User: The target is the PpiC domain of the chaperone SurA from Methylobacillus flagellatus, with this sequence: QDEFEVAHILIRAPEESTPEELQKLKAKAEAALKELQSGADFAQVSAGYSDAPNALEGGILGWKASSQLPSLFVDALQALQPGQLSPVLRSPNGYHILKLLN

The starting antibody Fv is: VH: EVQLVQSGAEVKKPGESLKISCKGSGYTDNDFTFGWVRQMPGKGLEWMGIIHLEDLLKRYSPSFQGQVTISADKSITTAYLQWSSLKASDTAMYYCARQEDDLFTGVFILWGQGTLVTVSS VL: DIVMTQTPLSSPVTLGQPASISCRSSQSLDDFLFPFGLSWLQQRPGQPPRLLIYENSKRFSGVPDRFSGSGAGTDFTLKISRVEAEDVGVYYCMQHYMMPFTFGGGTKVEIK

Co-folded model of the target and the binder:
Amino acid sequence: QDEFEVAHILIRAPEESTPEELQKLKAKAEAALKELQSGADFAQVSAGYSDAPNALEGGILGWKASSQLPSLFVDALQALQPGQLSPVLRSPNGYHILKLLN
Amino acid sequence: EVQLVQSGAEVKKPGESLKISCKGSGYTDNDFTFGWVRQMPGKGLEWMGIIHLEDLLKRYSPSFQGQVTISADKSITTAYLQWSSLKASDTAMYYCARQEDDLFTGVFILWGQGTLVTVSS
Amino acid sequence: DIVMTQTPLSSPVTLGQPASISCRSSQSLDDFLFPFGLSWLQQRPGQPPRLLIYENSKRFSGVPDRFSGSGAGTDFTLKISRVEAEDVGVYYCMQHYMMPFTFGGGTKVEIK
């Protein structure tokens, strides 16, 4: 699959985060994922949790080609069917949750 | 013509409540986000938070969480900023601003004229 | 929170001469998902702010071409090639890369 329609939540991790700070941020991301898995609306969880600039726009990234996404995200999305959520993913700037929309 | 018109200047005493408004005109839908920005006398700009008009979802700057209430009424294309108990330190100019929906959140292309709030004994 | 540091605080400039304003962020404002997270605003005396530059370097509609923005990562610059009397005011950078959005402290441009 060359393109994905994606929604996204970011829990920001500053570059100088300590291991204890990262554990706390990971727990926050896991809490967000747990709410989503319990049926909470993705847009509402994004507004409450996401540090991304599109947080109030449902976390919508729109259609993204595989070349526009990190390989970590592409690998996670390729394992999903439309409507499904990724696990919490770690990158240098924080923790991420993805939803495959199409 | 698209514009943002804010409510008029306010002179209040500490402990009083206040609700100021920002009305958008010239738009045909409600799919946009209003931001509130504080400018204390002689100081720079401070982002207070944003509200998406269509679904009323909002986000505060941590510095203002619990200090103010941001709300909106989409039937009249109006955003509000509200205090339950004003302090003298709330004396400032308050701007509303609107982002363009097909740009990044936080790109405020249109600004209201400002509402001066003065809180003094 | 991302801290935005502007220099200089004040820039007195002879009419017709260039001005240059620096904005530095406490962390990079670039990534491939959310590029172009920097805007510049102008606030003339007694007026609300207005947008000058968005997406790091794009001039907003109606902004004269003597204004230009540049930079990436943590270092950004606003230049006015020839300062005119109407350019007096305070200039702010603003990051909208991550919430909470934050402004630089402002740079006052004035004619000397």
């Amino acid at each position: 699959q060359d393109e994905f329609e994606v929604a996204h939540i970011l829990i920001r991790a500053p570059e100088e985060s300590t291991p204890e700070e990262l554990q706390k941020l990971k727990a926050k991301a896991e809490a967000a994922l747990k709410e989503l898995q319990s049926g909470a609306d993705f847009a509402q969880v994004s507004a409450g949790y996401s540090d991304a600039p599109n947080a109030l726009e449902g976390g919508i990234l729109g259609w993204k080609a595989s070349s526009q996404l990190p390989s970590l995200f592409v690998d996670a999305l390729q394992a999903l069917q439309p409507g499904q959520l990724s696990p919490v993913l770690r990158s240098p700037n924080g923790y991420h949750i993805l939803k495959l929309l199409n | 013509e698209v514009q943002l018109v804010q409510s008029g200047a306010e002179v209040k005493k500490p402990g009083e409540s206040l609700k100021i408004s920002c009305k958008g005109s010239g738009y045909t839908d409600n799919d946009f986000t209003f931001g509130w920005v504080r400018q204390m006398p002689g100081k720079g700009l401070e982002w207070m938070g944003i509200i998406h008009l269509e679904d009323l979802l909002k986000r505060y700057s941590p510095s203002f969480q619990g200090q103010v209430t941001i709300s909106a009424d989409k039937s009249i294309t109006t955003a509000y900023l509200q205090w339950s108990s004003l302090k003298a330190s709330d004396t400032a100019m308050y701007y509303c601003a609107r982002q363009e929906d097909d740009l990044f959140t936080g790109v405020f292309i249109l600004w209201g004229q400002g509402t001066l709030v003065t809180v003094s004994s | 929170d991302i801290v935005m540091t502007q220099t200089p605080l004040s820039s007195p400039v002879t009419l017709g001469q260039p001005a240059s304003i620096s904005c530095r962020s406490s962390q990079s404002l670039d990534d491939f998902l959310f590029p172009f997270g920097l805007s510049w605003l102008q606030q003339r005396p007694g007026q609300p702010p207005r947008l000058l530059i968005y997406e790091n370097s794009k001039r907003f509609s109606g902004v004269p071409d003597r204004f230009s923005g540049s930079g990436a990562g943590t270092d950004f610059t606003l230049k006015i090639s020839r300062v005119e009397a109407e350019d007096v005011g305070v200039y702010y950078c603003m990051q909208h890369y991550m919430m909470p959005f934050t402004f630089g402290g402002g740079t006052k441009v004035e004619i000397k």

Numbering is sequential along each chain; H: and L: mark the heavy and light chains, and target residues have no prefix. All structures are computed, and binding changes reflect a prediction model's assessment of each interface rather than measurements.

What do H:Leu57→Met, H:Gln99→Arg and L:Tyr97→Lys do in the first round?

Model: The variant ranks about level with the start, which remains the parent. H:Met57 covers Gln44 and Ala47 as leucine does, and L:97 stays at the fringe. H:Arg99 turns a glancing contact with Glu57 into a salt bridge and hydrogen-bonds to the Pro53 backbone. However, H:Thr105 loses its hold on those same residues, so gains and losses may cancel.

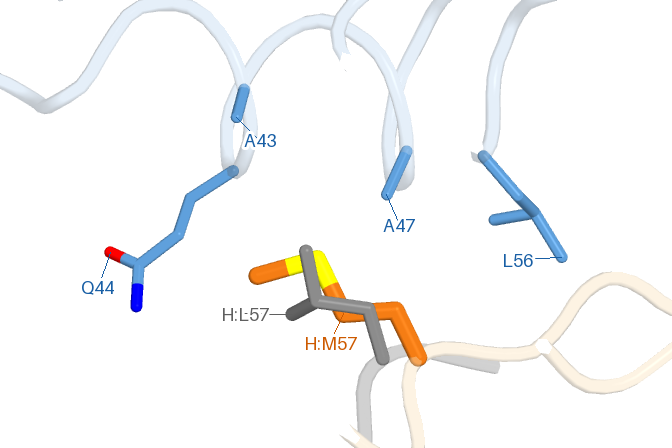
H:Leu57→Met, with the old side chain gray, the new one orange, and target residues Ala43, Gln44, Ala47 and Leu56 blue. The close-ups each come from a single predicted structure, whose polar contacts are dashed; only those that persist from model to model count as bonds in the text.

User: What about H:Thr105→Val, H:Ile109→Met and L:Phe32→Lys?

Model: They are predicted to weaken binding greatly, and the complex cannot be placed reliably. Valine lacks the hydroxyl that bonds to Glu57, while lysine brings charge where phenylalanine lies against Gln68, Leu69 and Pro70. Either could hurt, and H:109 cannot be excluded, despite having no stable target contact in the parent.

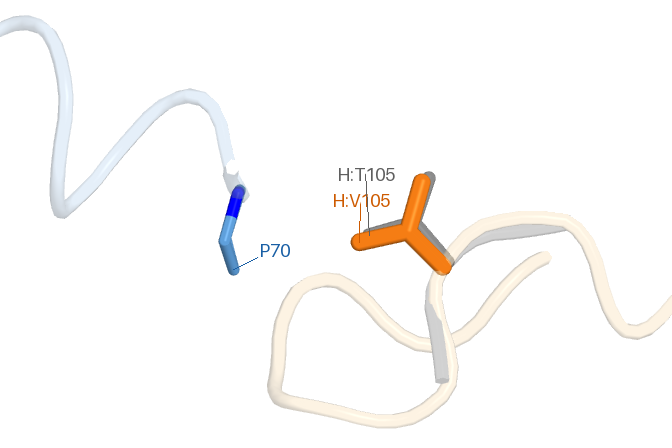
H:Thr105→Val near target Pro70, with the old binder laid onto the new pose.

User: And L:Met99→Val alone?

Model: It ranks lower. Methionine touches Ala55 and shares a backbone hydrogen bond with Asp51. Valine branches close to the backbone and might disturb that pairing, though its pose is too uncertain to tell.

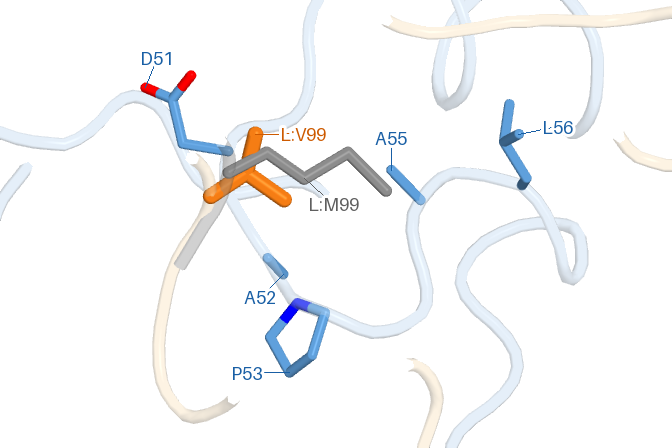
L:Met99→Val beside target Asp51, Pro53 and Ala55.

User: How does L:Phe32→Leu fare?

Model: It outperforms the parent in silico and is carried forward. Leucine keeps the contacts with Gln68 and Leu69 but gives up Pro70, while L:Met98 gains Asn93. A smaller hydrophobic side chain may settle more easily against this patch.

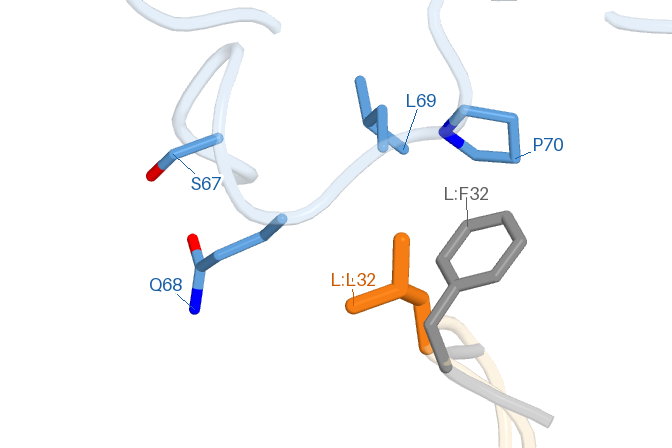
L:Phe32→Leu beside target Gln68, Leu69 and Pro70.

User: What does L:Phe101→Val do?

Model: The predicted effect is negative, so phenylalanine stays. Its ring rests on Pro53, a favorable pairing for aromatics, and valine appears too short to reach. L:Met99 also loses Ala55, and new contacts elsewhere do not compensate.

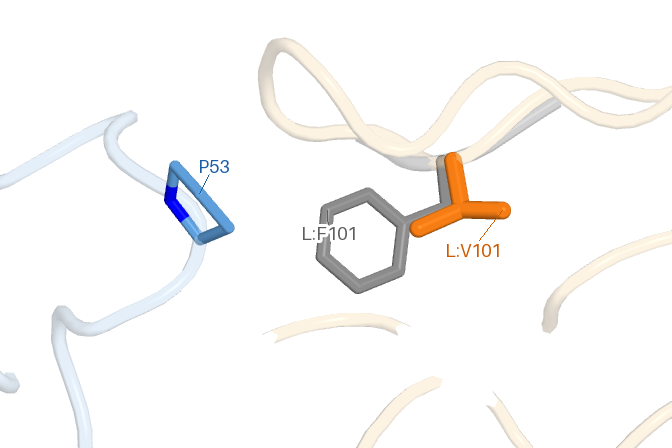
L:Phe101→Val beside target Pro53.

User: And H:Leu57→Ser?

Model: It is predicted to bind far worse and is dropped. Leucine lies against Gln44 and Ala47 on a target helix. Small, polar serine probably cannot cover that surface, and no dependable pose emerges.

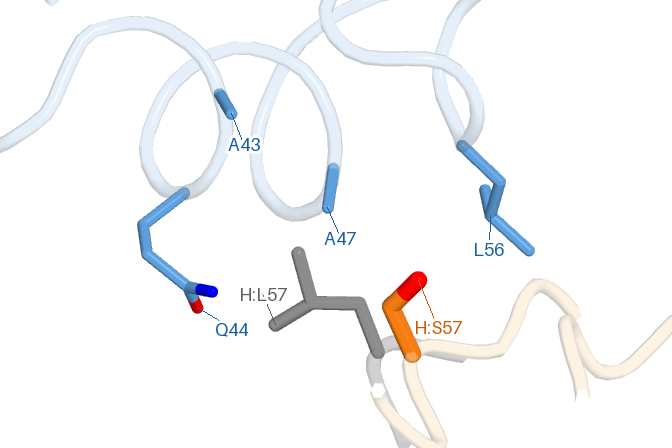
H:Leu57→Ser near target Ala43, Gln44 and Ala47.

User: What happens with L:Met99→Leu?

Model: It ranks slightly higher and becomes the parent. Leucine preserves both the backbone bond and the packing with Asp51, while losing Ala55. The contacts do not explain the small gain.

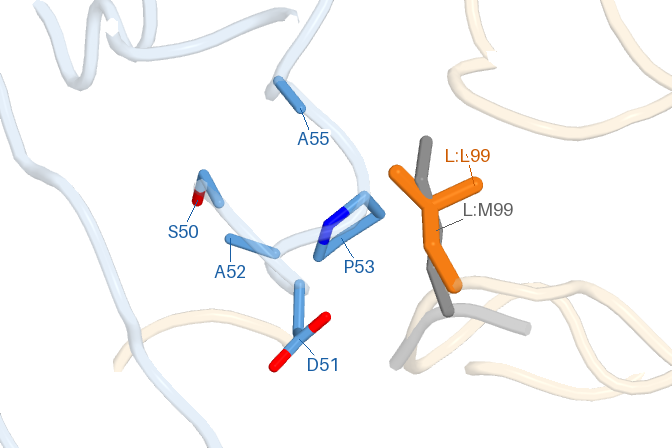
L:Met99→Leu beside target Asp51 and Ala55.

User: How about H:Thr33→Asn, H:Asp101→Leu and L:Met98→Ala?

Model: Predicted binding is about unchanged, and the parent stays. H:Leu101 still touches Glu57 without placing a negative charge beside it, and H:Asn33 just reaches Leu56 and Glu57. Alanine gives up methionine's packing against Leu10 and Arg12, which may offset any relief from repulsion.

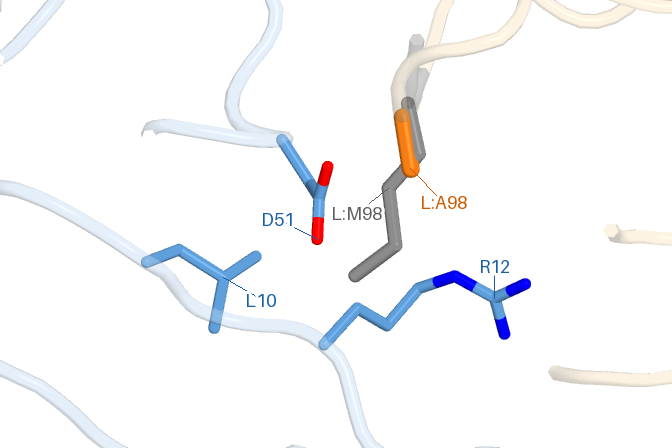
L:Met98→Ala near target Leu10, Arg12 and Asp51.

User: What of H:Asp101→Tyr, H:Thr105→His and L:Tyr97→Lys?

Model: The set underperforms badly in silico and is discarded. Two residues touching Glu57 become bulky rings, which could crowd it, while a peripheral tyrosine becomes charged. Without a trustworthy pose, no single change can be blamed.

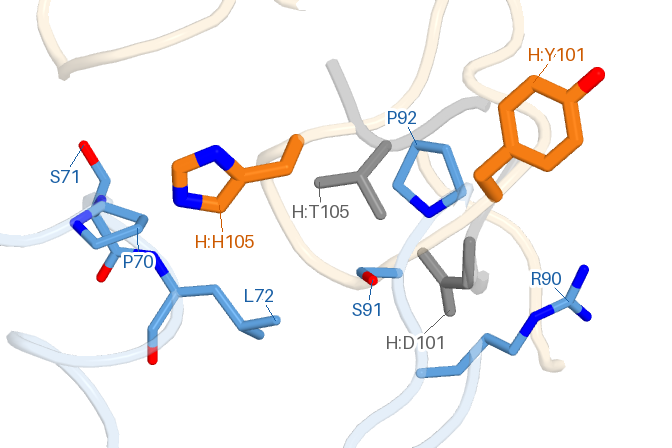
H:Thr105→His and H:Asp101→Tyr near target Pro70, Leu72 and Arg90, with the old binder laid onto the new pose.

User: What does H:Leu57→Phe give?

Model: It ranks far lower, so leucine stays. The ring touches the same Ala43, Gln44 and Ala47, but H:His52 loses its packing against Leu56 and H:Arg59 its bond to the Ala47 backbone. The extra bulk seems to displace its neighbors.

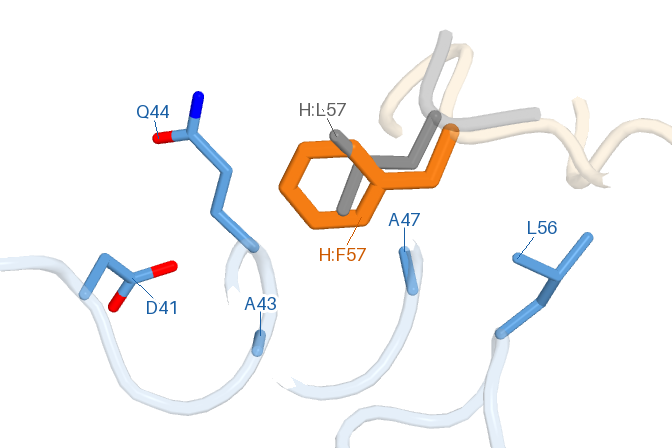
H:Leu57→Phe beside target Ala43, Gln44, Ala47 and Leu56.

User: And H:Thr105→Asn?

Model: This is predicted to weaken binding and is not kept. Asparagine retains Pro53 but loses threonine's packing and hydrogen bond with Glu57, which now has H:Asp102 close by. Leaving that carboxylate without its donor is a plausible cost.

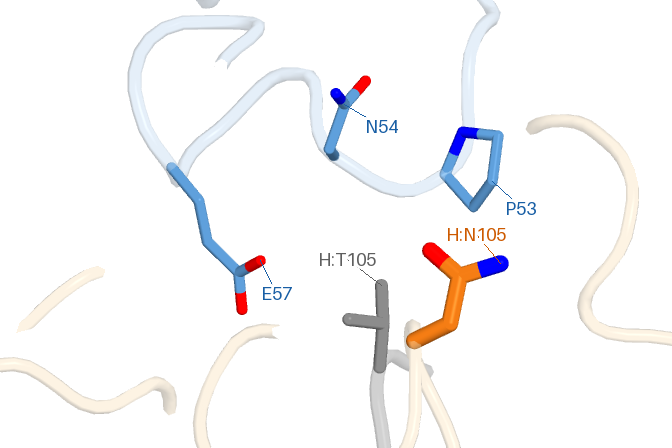
H:Thr105→Asn near target Pro53, Asn54 and Glu57.

User: How does the round with H:Thr33→Asn, H:His52→Asn and L:Tyr97→His go?

Model: The variant is predicted to bind better, and all three changes enter the parent. H:33, previously without a stable contact, now hydrogen-bonds to Glu57 as H:Thr105 lets go of it. H:Asn52 trades packing against Leu56 for a bond to its backbone, while L:His97 only grazes Pro53. The short amides appear to suit this loop's exposed polar groups, though no change can be credited alone.

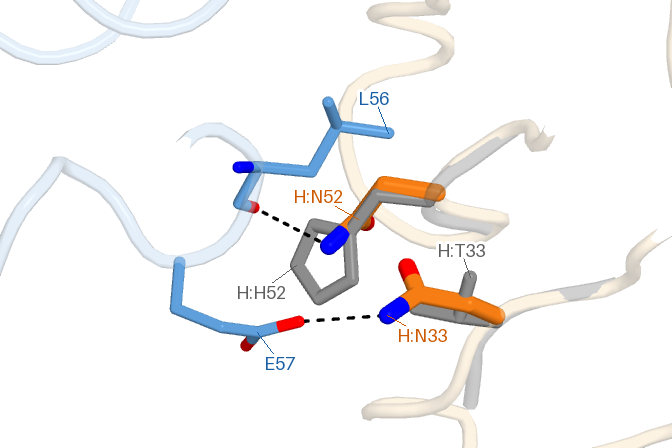
H:His52→Asn and H:Thr33→Asn beside target Leu56 and Glu57.

User: What about L:His96→Leu?

Model: It underperforms in silico, and histidine stays. Both residues merely brush Pro53, but with leucine, L:Met98 loses its packing against Leu10 and L:Leu99 against Asp51. Histidine may therefore help shape their loop.

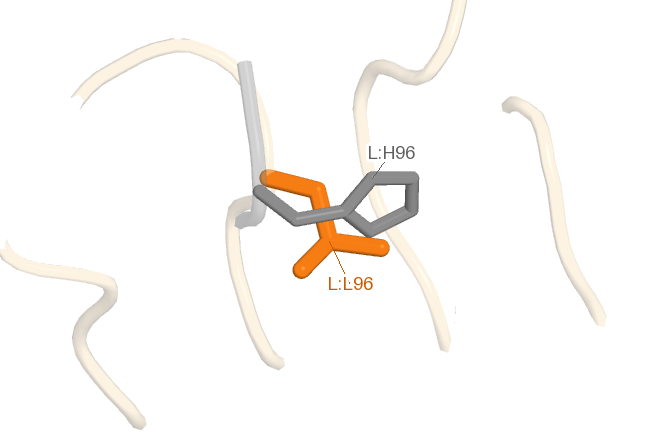
L:His96→Leu, with no target residue close enough to draw.

User: And H:Leu53→Pro, H:Asp102→Gly and L:Met98→Ala?

Model: The predicted effect is roughly neutral, leaving the parent in place. Neither heavy-chain position engages the target much, before or after. Alanine loses Leu10 but still touches Arg12, suggesting that methionine's length is dispensable in this setting.

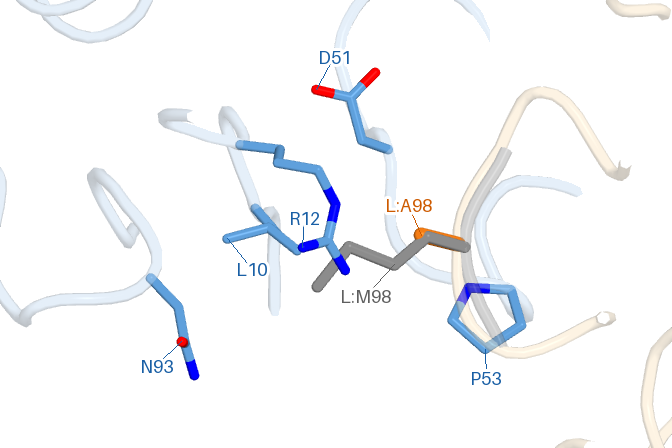
L:Met98→Ala near target Leu10, Arg12 and Asn93.

User: What comes of H:Leu57→Gln, L:Leu32→Phe and L:Leu99→Ser?

Model: They rank much lower and are set aside. The parent's leucines meet the Gln44 helix, the Gln68 patch and Asp51, respectively. Two become polar and L:32 reverts to its less favored ring, so poorer packing is plausible, but the pose is unreliable and the effects cannot be separated.

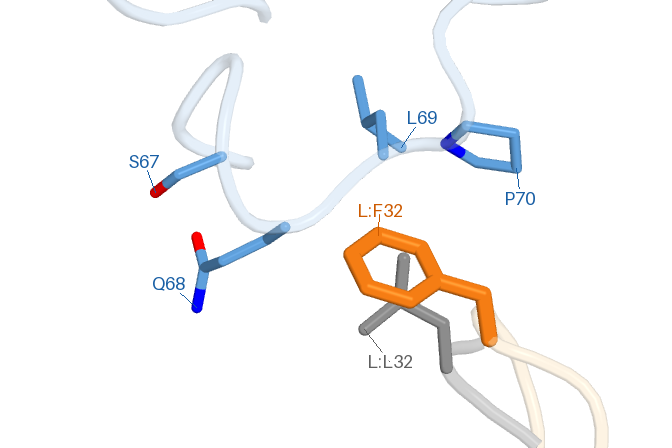
L:Leu32→Phe near target Gln68, Leu69 and Pro70.

User: How do H:Asp29→Phe, H:Asp101→Thr and L:Leu99→Tyr compare?

Model: They rank about even with the parent, which is retained. Tyrosine keeps the Asp51 backbone bond and spreads over Ala52, Pro53 and Ala55. H:Thr101 gains contact with Glu57, while H:29 stays off the interface. L:Phe101 loses Pro53, so tyrosine may partly replace existing packing.

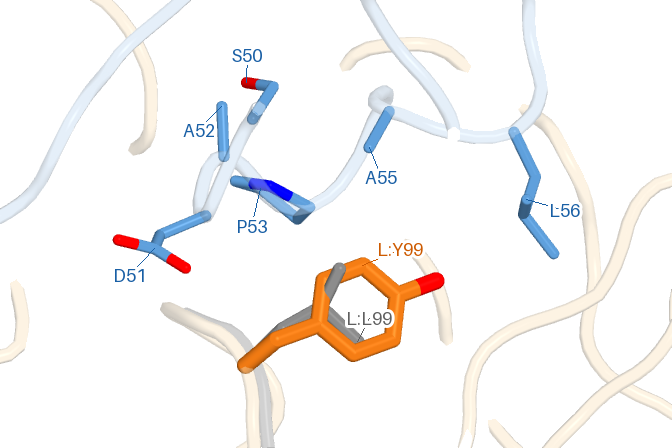
L:Leu99→Tyr beside target Asp51, Ala52, Pro53 and Ala55.

User: What about H:Ile50→Leu, H:Ile51→Leu and H:Asn52→Val?

Model: The variant is predicted to bind worse and is not adopted. H:50 still touches Leu56, and H:51 loses only a faint contact. Valine packs against Leu56 but cannot make asparagine's bond to its backbone, and H:Arg59 loses its salt bridge with Asp51. These polar losses may explain the drop.

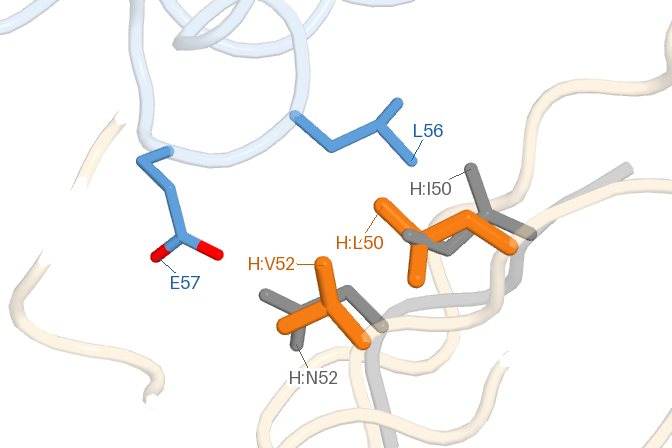
H:Asn52→Val and H:Ile50→Leu beside target Leu56 and Glu57.

User: Which design ranks highest overall?

Model: The one carrying H:Thr33→Asn, H:His52→Asn, L:Phe32→Leu, L:Tyr97→His and L:Met99→Leu, which is predicted to bind far better than the start and has a confidently modelled interface.

Its sequence is: VH: EVQLVQSGAEVKKPGESLKISCKGSGYTDNDFNFGWVRQMPGKGLEWMGIINLEDLLKRYSPSFQGQVTISADKSITTAYLQWSSLKASDTAMYYCARQEDDLFTGVFILWGQGTLVTVSS VL: DIVMTQTPLSSPVTLGQPASISCRSSQSLDDLLFPFGLSWLQQRPGQPPRLLIYENSKRFSGVPDRFSGSGAGTDFTLKISRVEAEDVGVYYCMQHHMLPFTFGGGTKVEIK

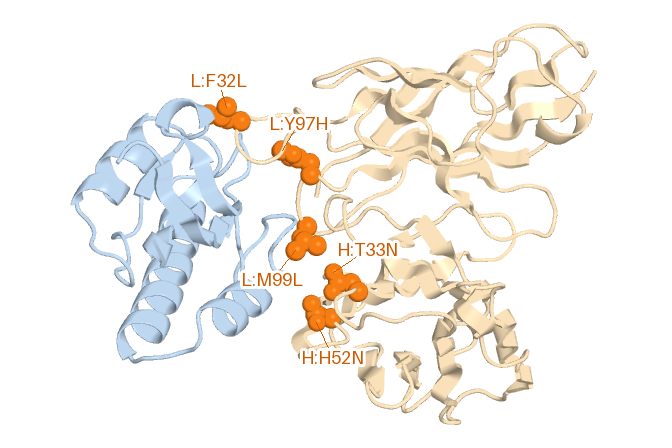
The final complex, with the target pale blue, the binder pale orange and side chains that differ from the start as orange spheres.

User: What does this target want from a binder?

Model: The predictions favor a mixed polar and hydrophobic grip on the loop from Ser50 to Glu57. H:Arg59 pairs with Asp51, H:Asn52 bonds to the Leu56 backbone, and a donor such as H:Asn33 or H:Thr105 meets Glu57. H:Ile50 covers Leu56, while the aromatic L:Phe34 and L:Phe101 contact Pro53. L:99 needs to preserve its backbone bond to Asp51, with leucine slightly preferred over methionine.

Around that loop, they favor medium-sized hydrophobic side chains: leucine at H:57 against Gln44 and Ala47, and at L:32 against Gln68 through Pro70. L:98 appears more tolerant.

They disfavor serine or phenylalanine at H:57, valine at L:99 or L:101, asparagine at H:105, and leucine at L:96, where even a residue that scarcely meets the target seems to matter.